How does a binder settle on a surface where charged and oily side chains sit side by side? Burying the oily ones is favourable, but stripping water from a neighbouring charge costs energy unless something replaces it. That is the problem posed by this largely helical site on a helix-turn-helix domain-containing protein from Rhizobiaceae.

The target sequence, possibly one domain of the full protein, is: MNPYSEPERLTIMLACCYKASQQHFSHLPLRYLISPPNHMLDAALARQVALYIFHEEFNVPRRRIVSMLGIARSTMLMAVRVIEARRADGVFDRMYHRVASRAGDLFMAELAKAAEAA

The starting binder, a nanobody, is: QVKLEESGGGLVQAGGSLRLSCAASERTFSLRLMAWFRQAPGAEREFVAVIDWKDGSTYYADSVKGRFTISRDNAKVTVYLQMNNLKREDTAVYFCAVSYLRIGAGLEKRYAYWGQGTQVTVSS

Co-folded model of the target and the binder:
Amino acid sequence: MNPYSEPERLTIMLACCYKASQQHFSHLPLRYLISPPNHMLDAALARQVALYIFHEEFNVPRRRIVSMLGIARSTMLMAVRVIEARRADGVFDRMYHRVASRAGDLFMAELAKAAEAA
Amino acid sequence: QVKLEESGGGLVQAGGSLRLSCAASERTFSLRLMAWFRQAPGAEREFVAVIDWKDGSTYYADSVKGRFTISRDNAKVTVYLQMNNLKREDTAVYFCAVSYLRIGAGLEKRYAYWGQGTQVTVSS
């Protein structure tokens, strides 16, 4: 039994990215990261962190993320630009690495659970 | 599910060379890193080398830098470790591993799938 197909892995990876970001921006309910309310800048930032980790650390092409989520191309492009600009700041960059590492930990935990069930 | 198979280990005299291979059972664009680790008897497993599948960049442990070269075959999901000027301290079981993530490339906990290992023994 294969624990995950490629689409299943991508879905789980994305969920781990959202969860890791939400754990840092813990005042936000997860639904706000997935669909940020208008003008809620911290929700928009939390989403951008999650999408950027999915793209940059999990090696998922921008076009694939756009099609998976049904978001505008400009939304994904903006996520990349904003996070890259903010990472020039050392404090933000250290936070980014903690969140990315957490996303990786969450994903490895999901793989371990799937292997045990198999 | 990715299965990894190492080959190319064996007995070699100090100063000699070996080439290890690691073949993955599946091709996926989601794989980010392929790496070699090694474990000497009574020691913790240590990082040796990694290649980033996305851009081909490589990183090496200080102890092997200049002597070992990691490379890949773009047509197959296969990596190689060319080991030159081998020393007694290179004696270990060598493991191939793969990761979906770039962050933490030297940390064994980031590697999702591991091979069975291949023994490299360097005699004086």

Numbering runs sequentially along each chain and follows no antibody scheme. All structures and effects on binding come from computer modelling, and none is measured. Each variant is compared with the parent sequence, meaning the best design up to that point, and every edit is to the binder.

How is the thermodynamic favourability of binding affected by L101P/I103V?

Prediction: It goes down, and the parent sequence stays. In the binder's CDR3 loop, L101 rests against target E57, F58 and G104, while I103 meets H97 and A100 and hydrogen-bonds to E57 through its backbone. The variant has no reliable placement. Proline may distort the loop, but the two edits cannot be separated here.

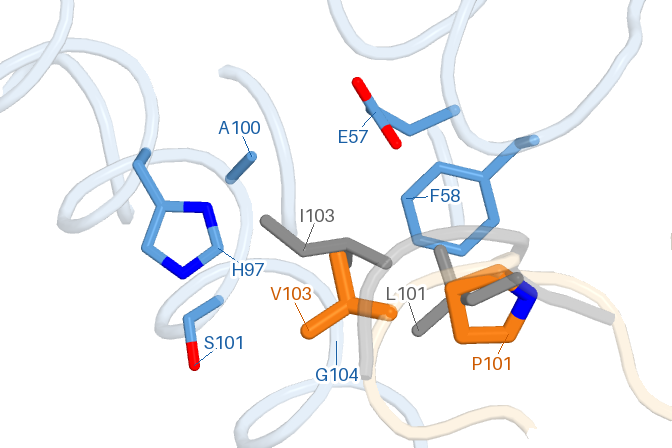
Binder edits L101P/I103V near target E57, F58, H97 and A100, with old side chains gray, new ones orange and target residues blue. The close-ups each come from a single predicted structure, whose polar contacts are dashed; the text counts only contacts that most of the models share.

If the F29W/Y100L/R110N variant were made, would it lose grip on the target?

Prediction: Yes, its grip would loosen, so it is dropped. Binder F29, in CDR1, lies against target E6, P61 and R64. In CDR3, Y100 covers target R9, M13, F107 and L111, and R110 forms a salt bridge with D105. With all three changed, the model finds no convincing arrangement, and no single edit can be blamed.

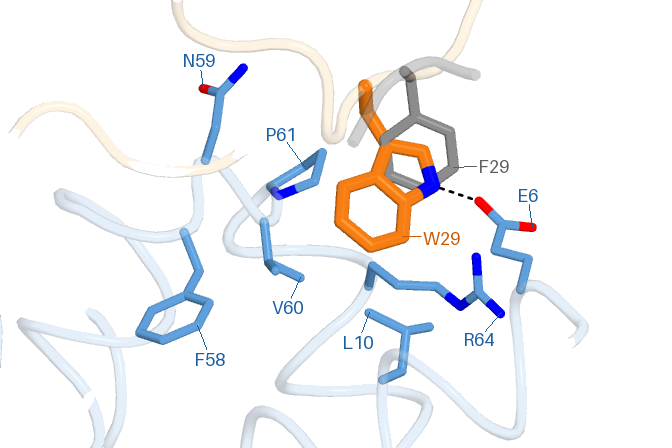
Binder edit F29W near target E6, N59, P61 and R64.

Briefly: S30N and binding?

Prediction: Essentially no effect, and the parent sequence stays. Binder S30 in CDR1 only grazes the target. Asparagine reaches target N59, but binder Y100 loses L111 and R110 loses its hydrogen bond to the S101 backbone. Gain and losses may cancel.

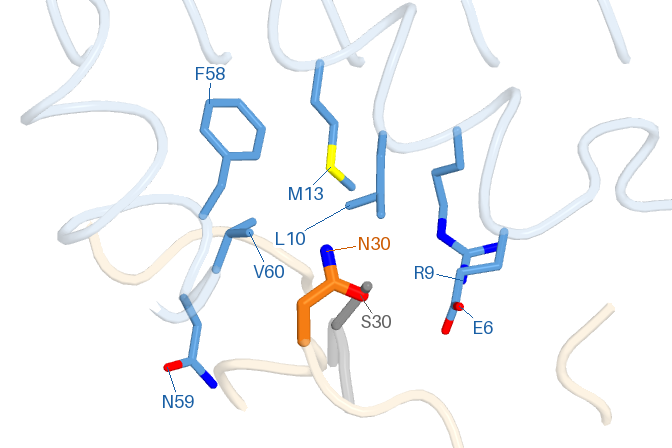
Binder edit S30N near target E6, F58 and N59.

Would the Y100W/L101N/R110Y variant bind the target weaker than the parent sequence, or stronger?

Prediction: Weaker, most likely, so it is set aside. These CDR3 edits enlarge the ring over target M13 and F107, put a polar amide where leucine meets F58, and remove the charge paired with D105. No dependable complex emerges to show which change matters.

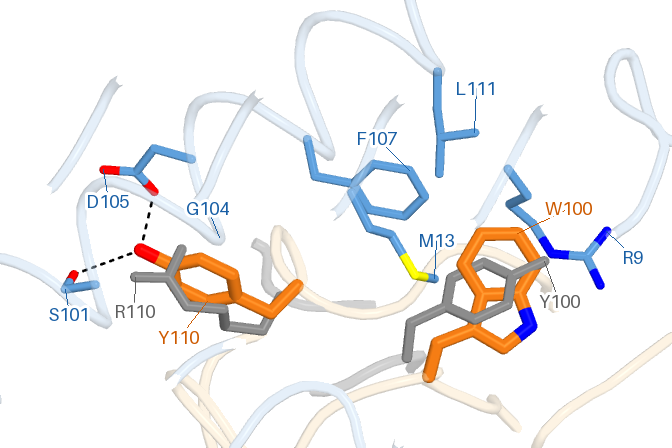
Binder edits Y100W and R110Y near target R9, M13, D105 and F107.

What does Y100E do to the thermodynamic favourability of binding?

Prediction: It goes down, and Y100 stays. The binder's tyrosine hydrogen-bonds to target R9 and covers M13, F107 and L111. Glutamate could in principle pair with R9, yet the model cannot place this variant with confidence. A charge is probably a poor substitute for a ring on so oily a patch.

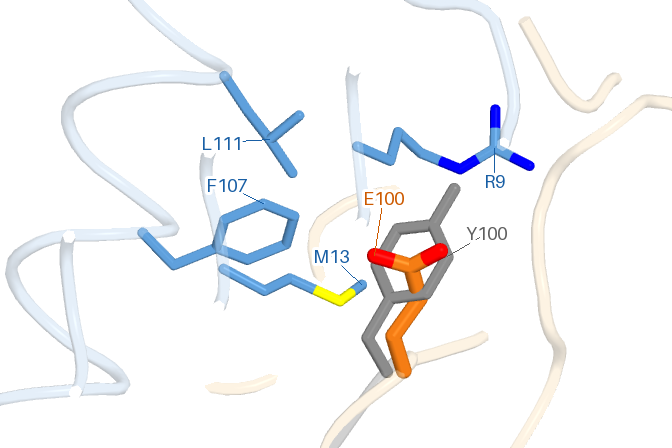
Binder edit Y100E, laid onto the earlier design's pose, near target R9, M13, F107 and L111.

If the L31Y variant were made, would it lose grip on the target?

Prediction: No, its grip would tighten, and it becomes the parent sequence. In CDR1, binder L31 skims target N59, and tyrosine skims both N2 and N59. Binder F29 meanwhile loses its contact with P61 and its backbone hydrogen bond to N59. These contacts do not explain the gain.

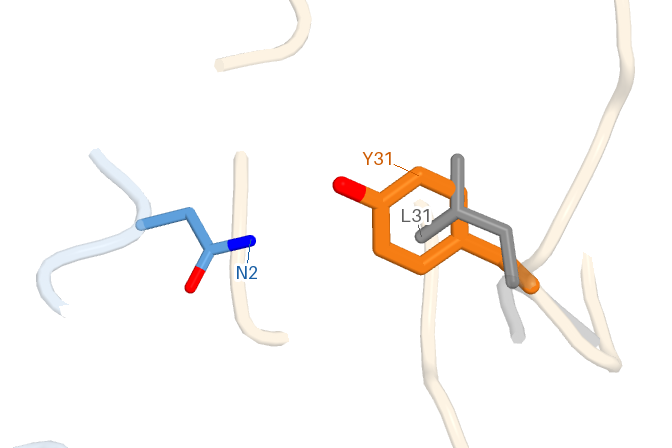
Binder edit L31Y near target N2.

Briefly: S30V/Y100W/L101F and binding?

Prediction: A large improvement, and all three edits carry forward. Binder W100 keeps target R9, M13 and F107, though it gives up tyrosine's contact with L111 and a hydrogen bond to N2. F101 adds target E57 and A100 to the F58 and G104 that leucine touches, and binder R102 nestles against E56 and E57. V30 makes no lasting contact. The larger rings plausibly fill the site better, but the credit belongs to the set.

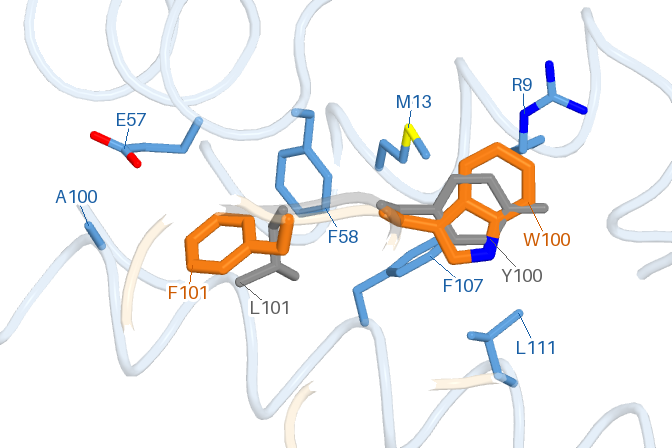
Binder edits Y100W and L101F near target R9, M13, F58 and F107.

Would the Y31V/R102L/Y111W variant bind weaker than the parent sequence, or stronger?

Prediction: Much weaker, most likely, and it is discarded. Binder Y31 and Y111 are marginal to the interface, whereas R102 in CDR3 forms salt bridges with target E56 and E57. Leucine cannot pair with those acids, which makes R102L the main suspect, though the variant yields no trustworthy structure to inspect.

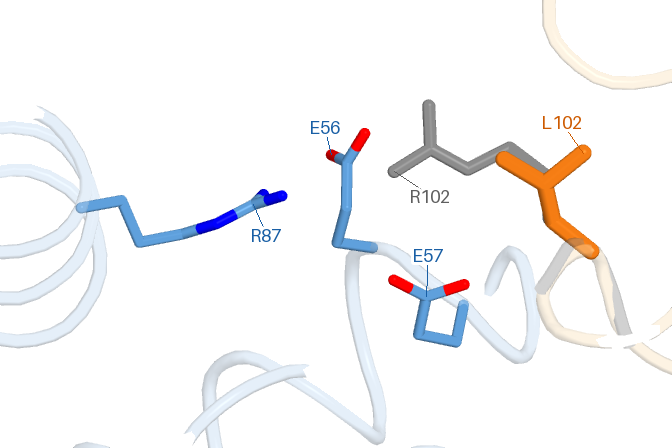
Binder edit R102L near target E56, E57 and R87.

How is the thermodynamic favourability of binding affected by K54P/I103L/Y111F?

Prediction: It falls sharply, so the parent sequence stays. Binder P54 in CDR2 still touches target N59, and F111 brushes M108 as tyrosine does. L103 keeps target E57 and A100 but loses H97 and the backbone hydrogen bond to E57. These changes seem small for such a drop, and proline's effect on loop shape may contribute.

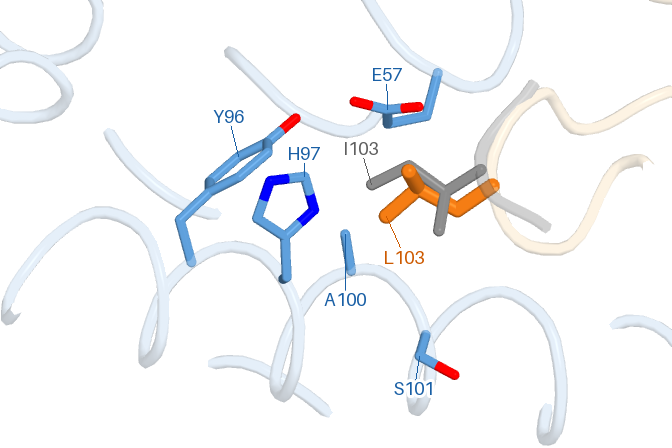
Binder edit I103L near target E57, H97 and A100.

If the A112Y variant were made, would it lose grip on the target?

Prediction: Yes, its grip would loosen greatly, and A112 stays. This CDR3 alanine sits against target M108. Tyrosine reaches L111 too, and other binder residues gain contacts with Y4 and L111, but binder R102 fits less closely against E57. The bulky ring may shift the loop, so touching more of the target need not help.

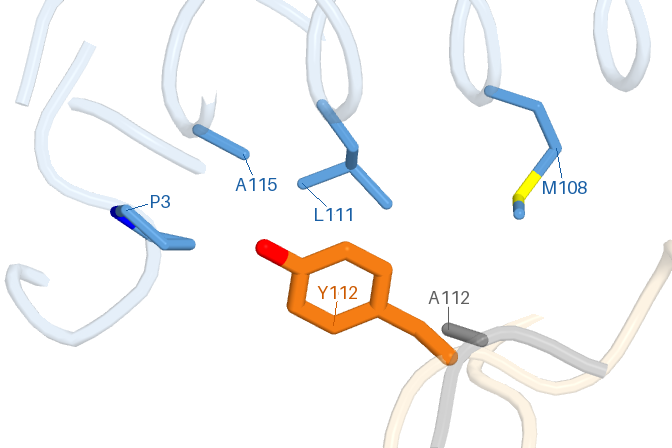
Binder edit A112Y near target P3, M108 and L111.

Briefly: K54T and binding?

Prediction: It impairs binding, and K54 stays. Both side chains touch target N59, but with threonine, binder F101 and R102 lose close packing with E57. Removing a positive charge near the target's acidic E56 may also carry a cost.

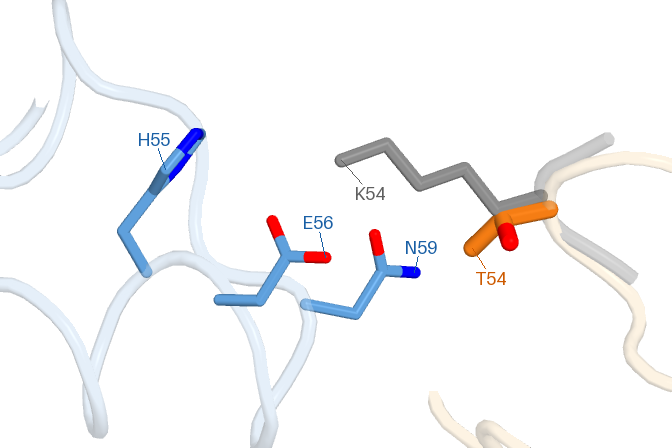
Binder edit K54T near target H55, E56 and N59.

Would the I103K/R110H variant bind weaker than the parent sequence, or stronger?

Prediction: Far weaker, most likely, so neither edit is kept. Lysine brings a charge to where binder I103 meets target H97 and A100. Histidine is shorter than R110 and may not reach its target partners, S101 and D105. Either could explain why no credible complex appears.

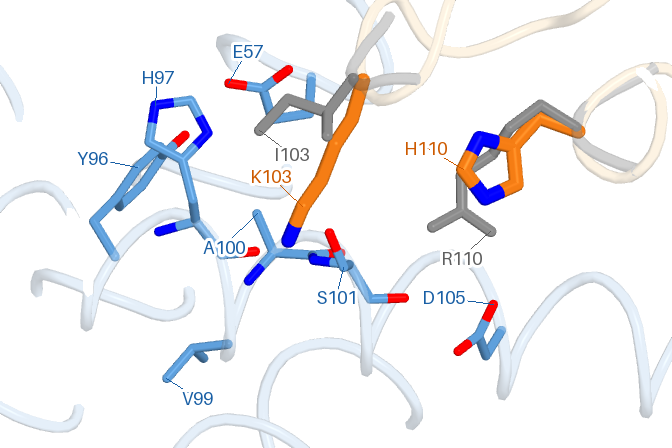
Binder edits I103K/R110H, laid onto the earlier design's pose, near target H97, A100, S101 and D105.

What happens to the thermodynamic favourability of binding with F101D?

Prediction: It drops steeply, and F101 stays. The binder's ring spans target E57, F58, A100 and G104, while aspartate retains only F58. Binder I103 also loses H97 and its backbone hydrogen bond to E57. An acid here is probably both costly to bury and repelled by E57.

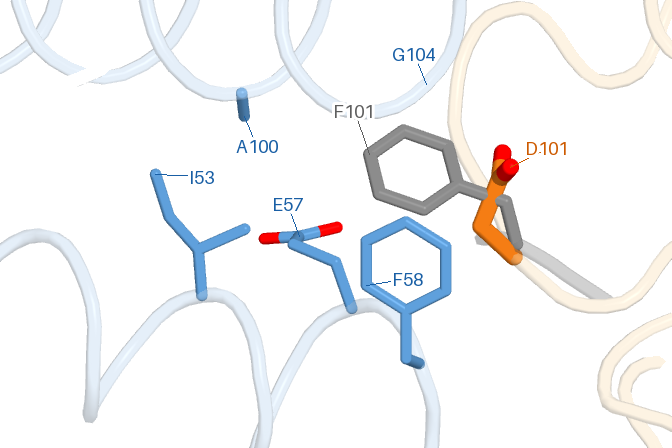
Binder edit F101D near target E57, F58, A100 and G104.

If the E26T/I103V/K109R variant were made, would it lose grip on the target?

Prediction: No, its grip stays about the same, and the parent sequence is retained. Binder T26 loses a faint CDR1 contact with target Y4. V103 keeps the backbone hydrogen bond to E57 and lies against A100 and S101, while R109 in CDR3 gains a salt bridge with D105. Valine looks tolerable here, which points to proline as the trouble in L101P/I103V.

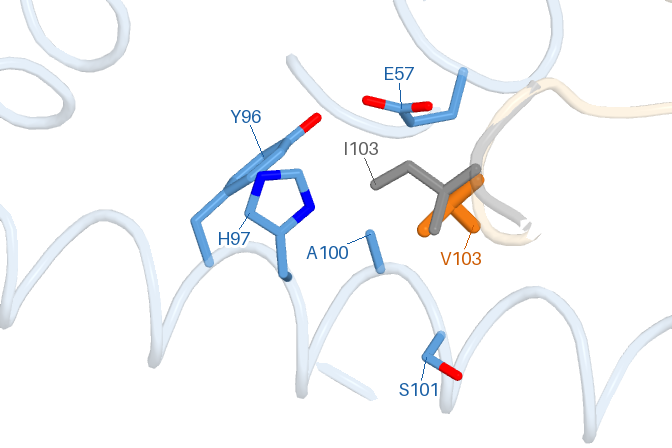
Binder edit I103V near target E57, H97, A100 and S101.

Briefly: F101L/R110Y and binding?

Prediction: The pair improves it and enters the parent sequence. Binder L101 keeps target F58 and trades E57, A100 and G104 for F107. Y110 gives up arginine's salt bridge but hydrogen-bonds to D105 and the S101 backbone, and lies along G104, D105 and M108. That blend of polar contact and surface cover may outweigh binder I103 losing its hydrogen bond to E57, though neither edit is isolated. Since W100 and Y110 now coexist, L101N becomes the likely liability in Y100W/L101N/R110Y.

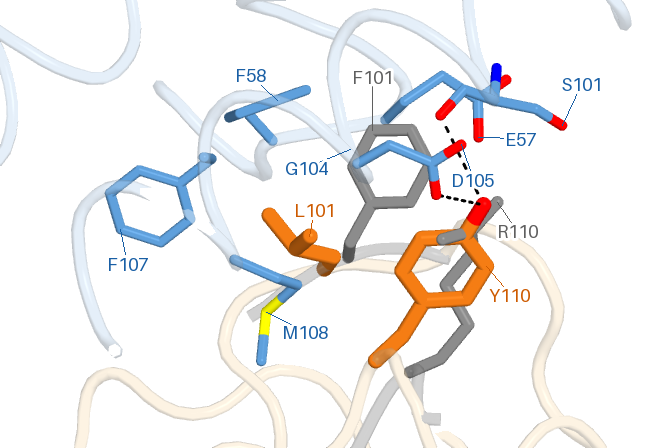
Binder edits F101L/R110Y near target F58, S101, D105, F107 and M108.

Would the K54R variant bind weaker than the parent sequence, or stronger?

Prediction: Probably neither; the two are roughly equal, and K54 stays. The binder's lysine now only grazes target N59, while arginine forms a salt bridge with E56. That pairing may add little because binder R102 already engages the same acid.

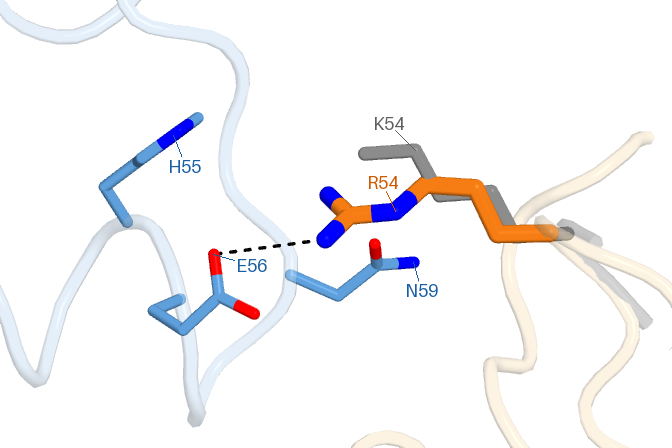
Binder edit K54R near target H55, E56 and N59.

How is the thermodynamic favourability of binding affected by R102F?

Prediction: It goes down, so R102 stays. Phenylalanine preserves the backbone hydrogen bond and side-chain contact with target E57 but forfeits the salt bridges to E56 and E57. Those apparently matter more than the repulsion between the binder's arginine and nearby target R87.

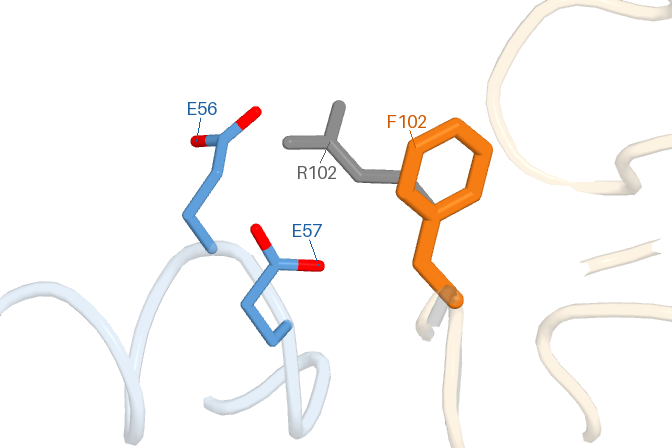
Binder edit R102F near target E56 and E57.

If the K109P variant were made, would it lose grip on the target?

Prediction: Yes, its grip would loosen a great deal, and K109 stays. In this parent sequence, binder K109 forms a salt bridge with target D105. Proline merely brushes M108, and binder Y110 loses its hydrogen bond to the S101 backbone. Lost charge and a constrained loop probably both contribute.

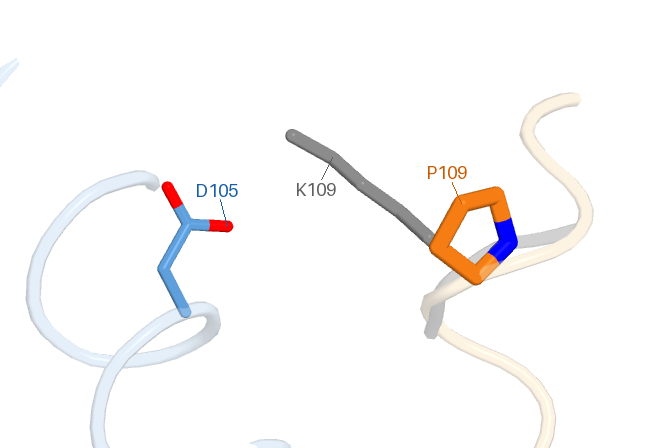
Binder edit K109P near target D105.

The best design overall is the one produced by F101L/R110Y. It differs from the start by S30V/L31Y/Y100W/R110Y and is predicted to bind far better, with a confidently modelled interface.

Its sequence is: QVKLEESGGGLVQAGGSLRLSCAASERTFVYRLMAWFRQAPGAEREFVAVIDWKDGSTYYADSVKGRFTISRDNAKVTVYLQMNNLKREDTAVYFCAVSWLRIGAGLEKYYAYWGQGTQVTVSS

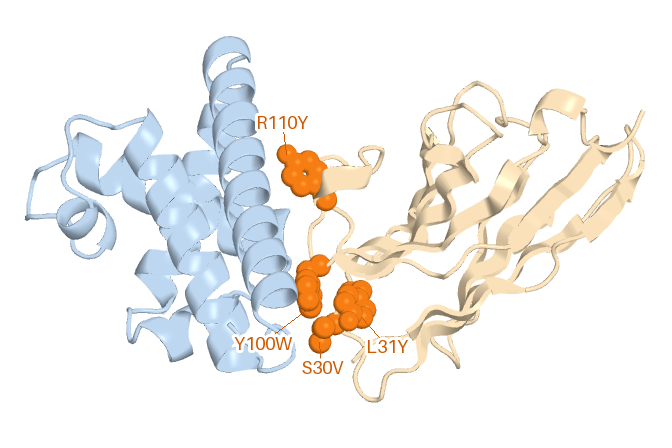
The whole final complex, with the target pale blue, the binder pale orange and side chains that differ from the start shown as orange spheres.

What does this target want from a binder? The predictions favor an interface carried mainly by CDR3. They favor an aromatic residue at binder position 100, tryptophan in the best design, over target R9, M13 and F107, and leucine or phenylalanine at 101 against F58. Arginine at 102 pairs with the target's E56 and E57, and isoleucine or perhaps valine suits 103. Around target D105, they favor a positive side chain at binder 109 and tyrosine at 110, which offers both a hydroxyl and a broad face. Outside CDR3, tyrosine at binder 31 helps for unclear reasons, and lysine or arginine suits 54.

The predictions argue against acids at binder 100 or 101, removing the charge at 102, threonine at 54, proline at 109 and a bulky ring at 112. On the whole, they favor covering the target's oily patches with nonpolar side chains while leaving its acids paired with positive charges or hydrogen-bond donors.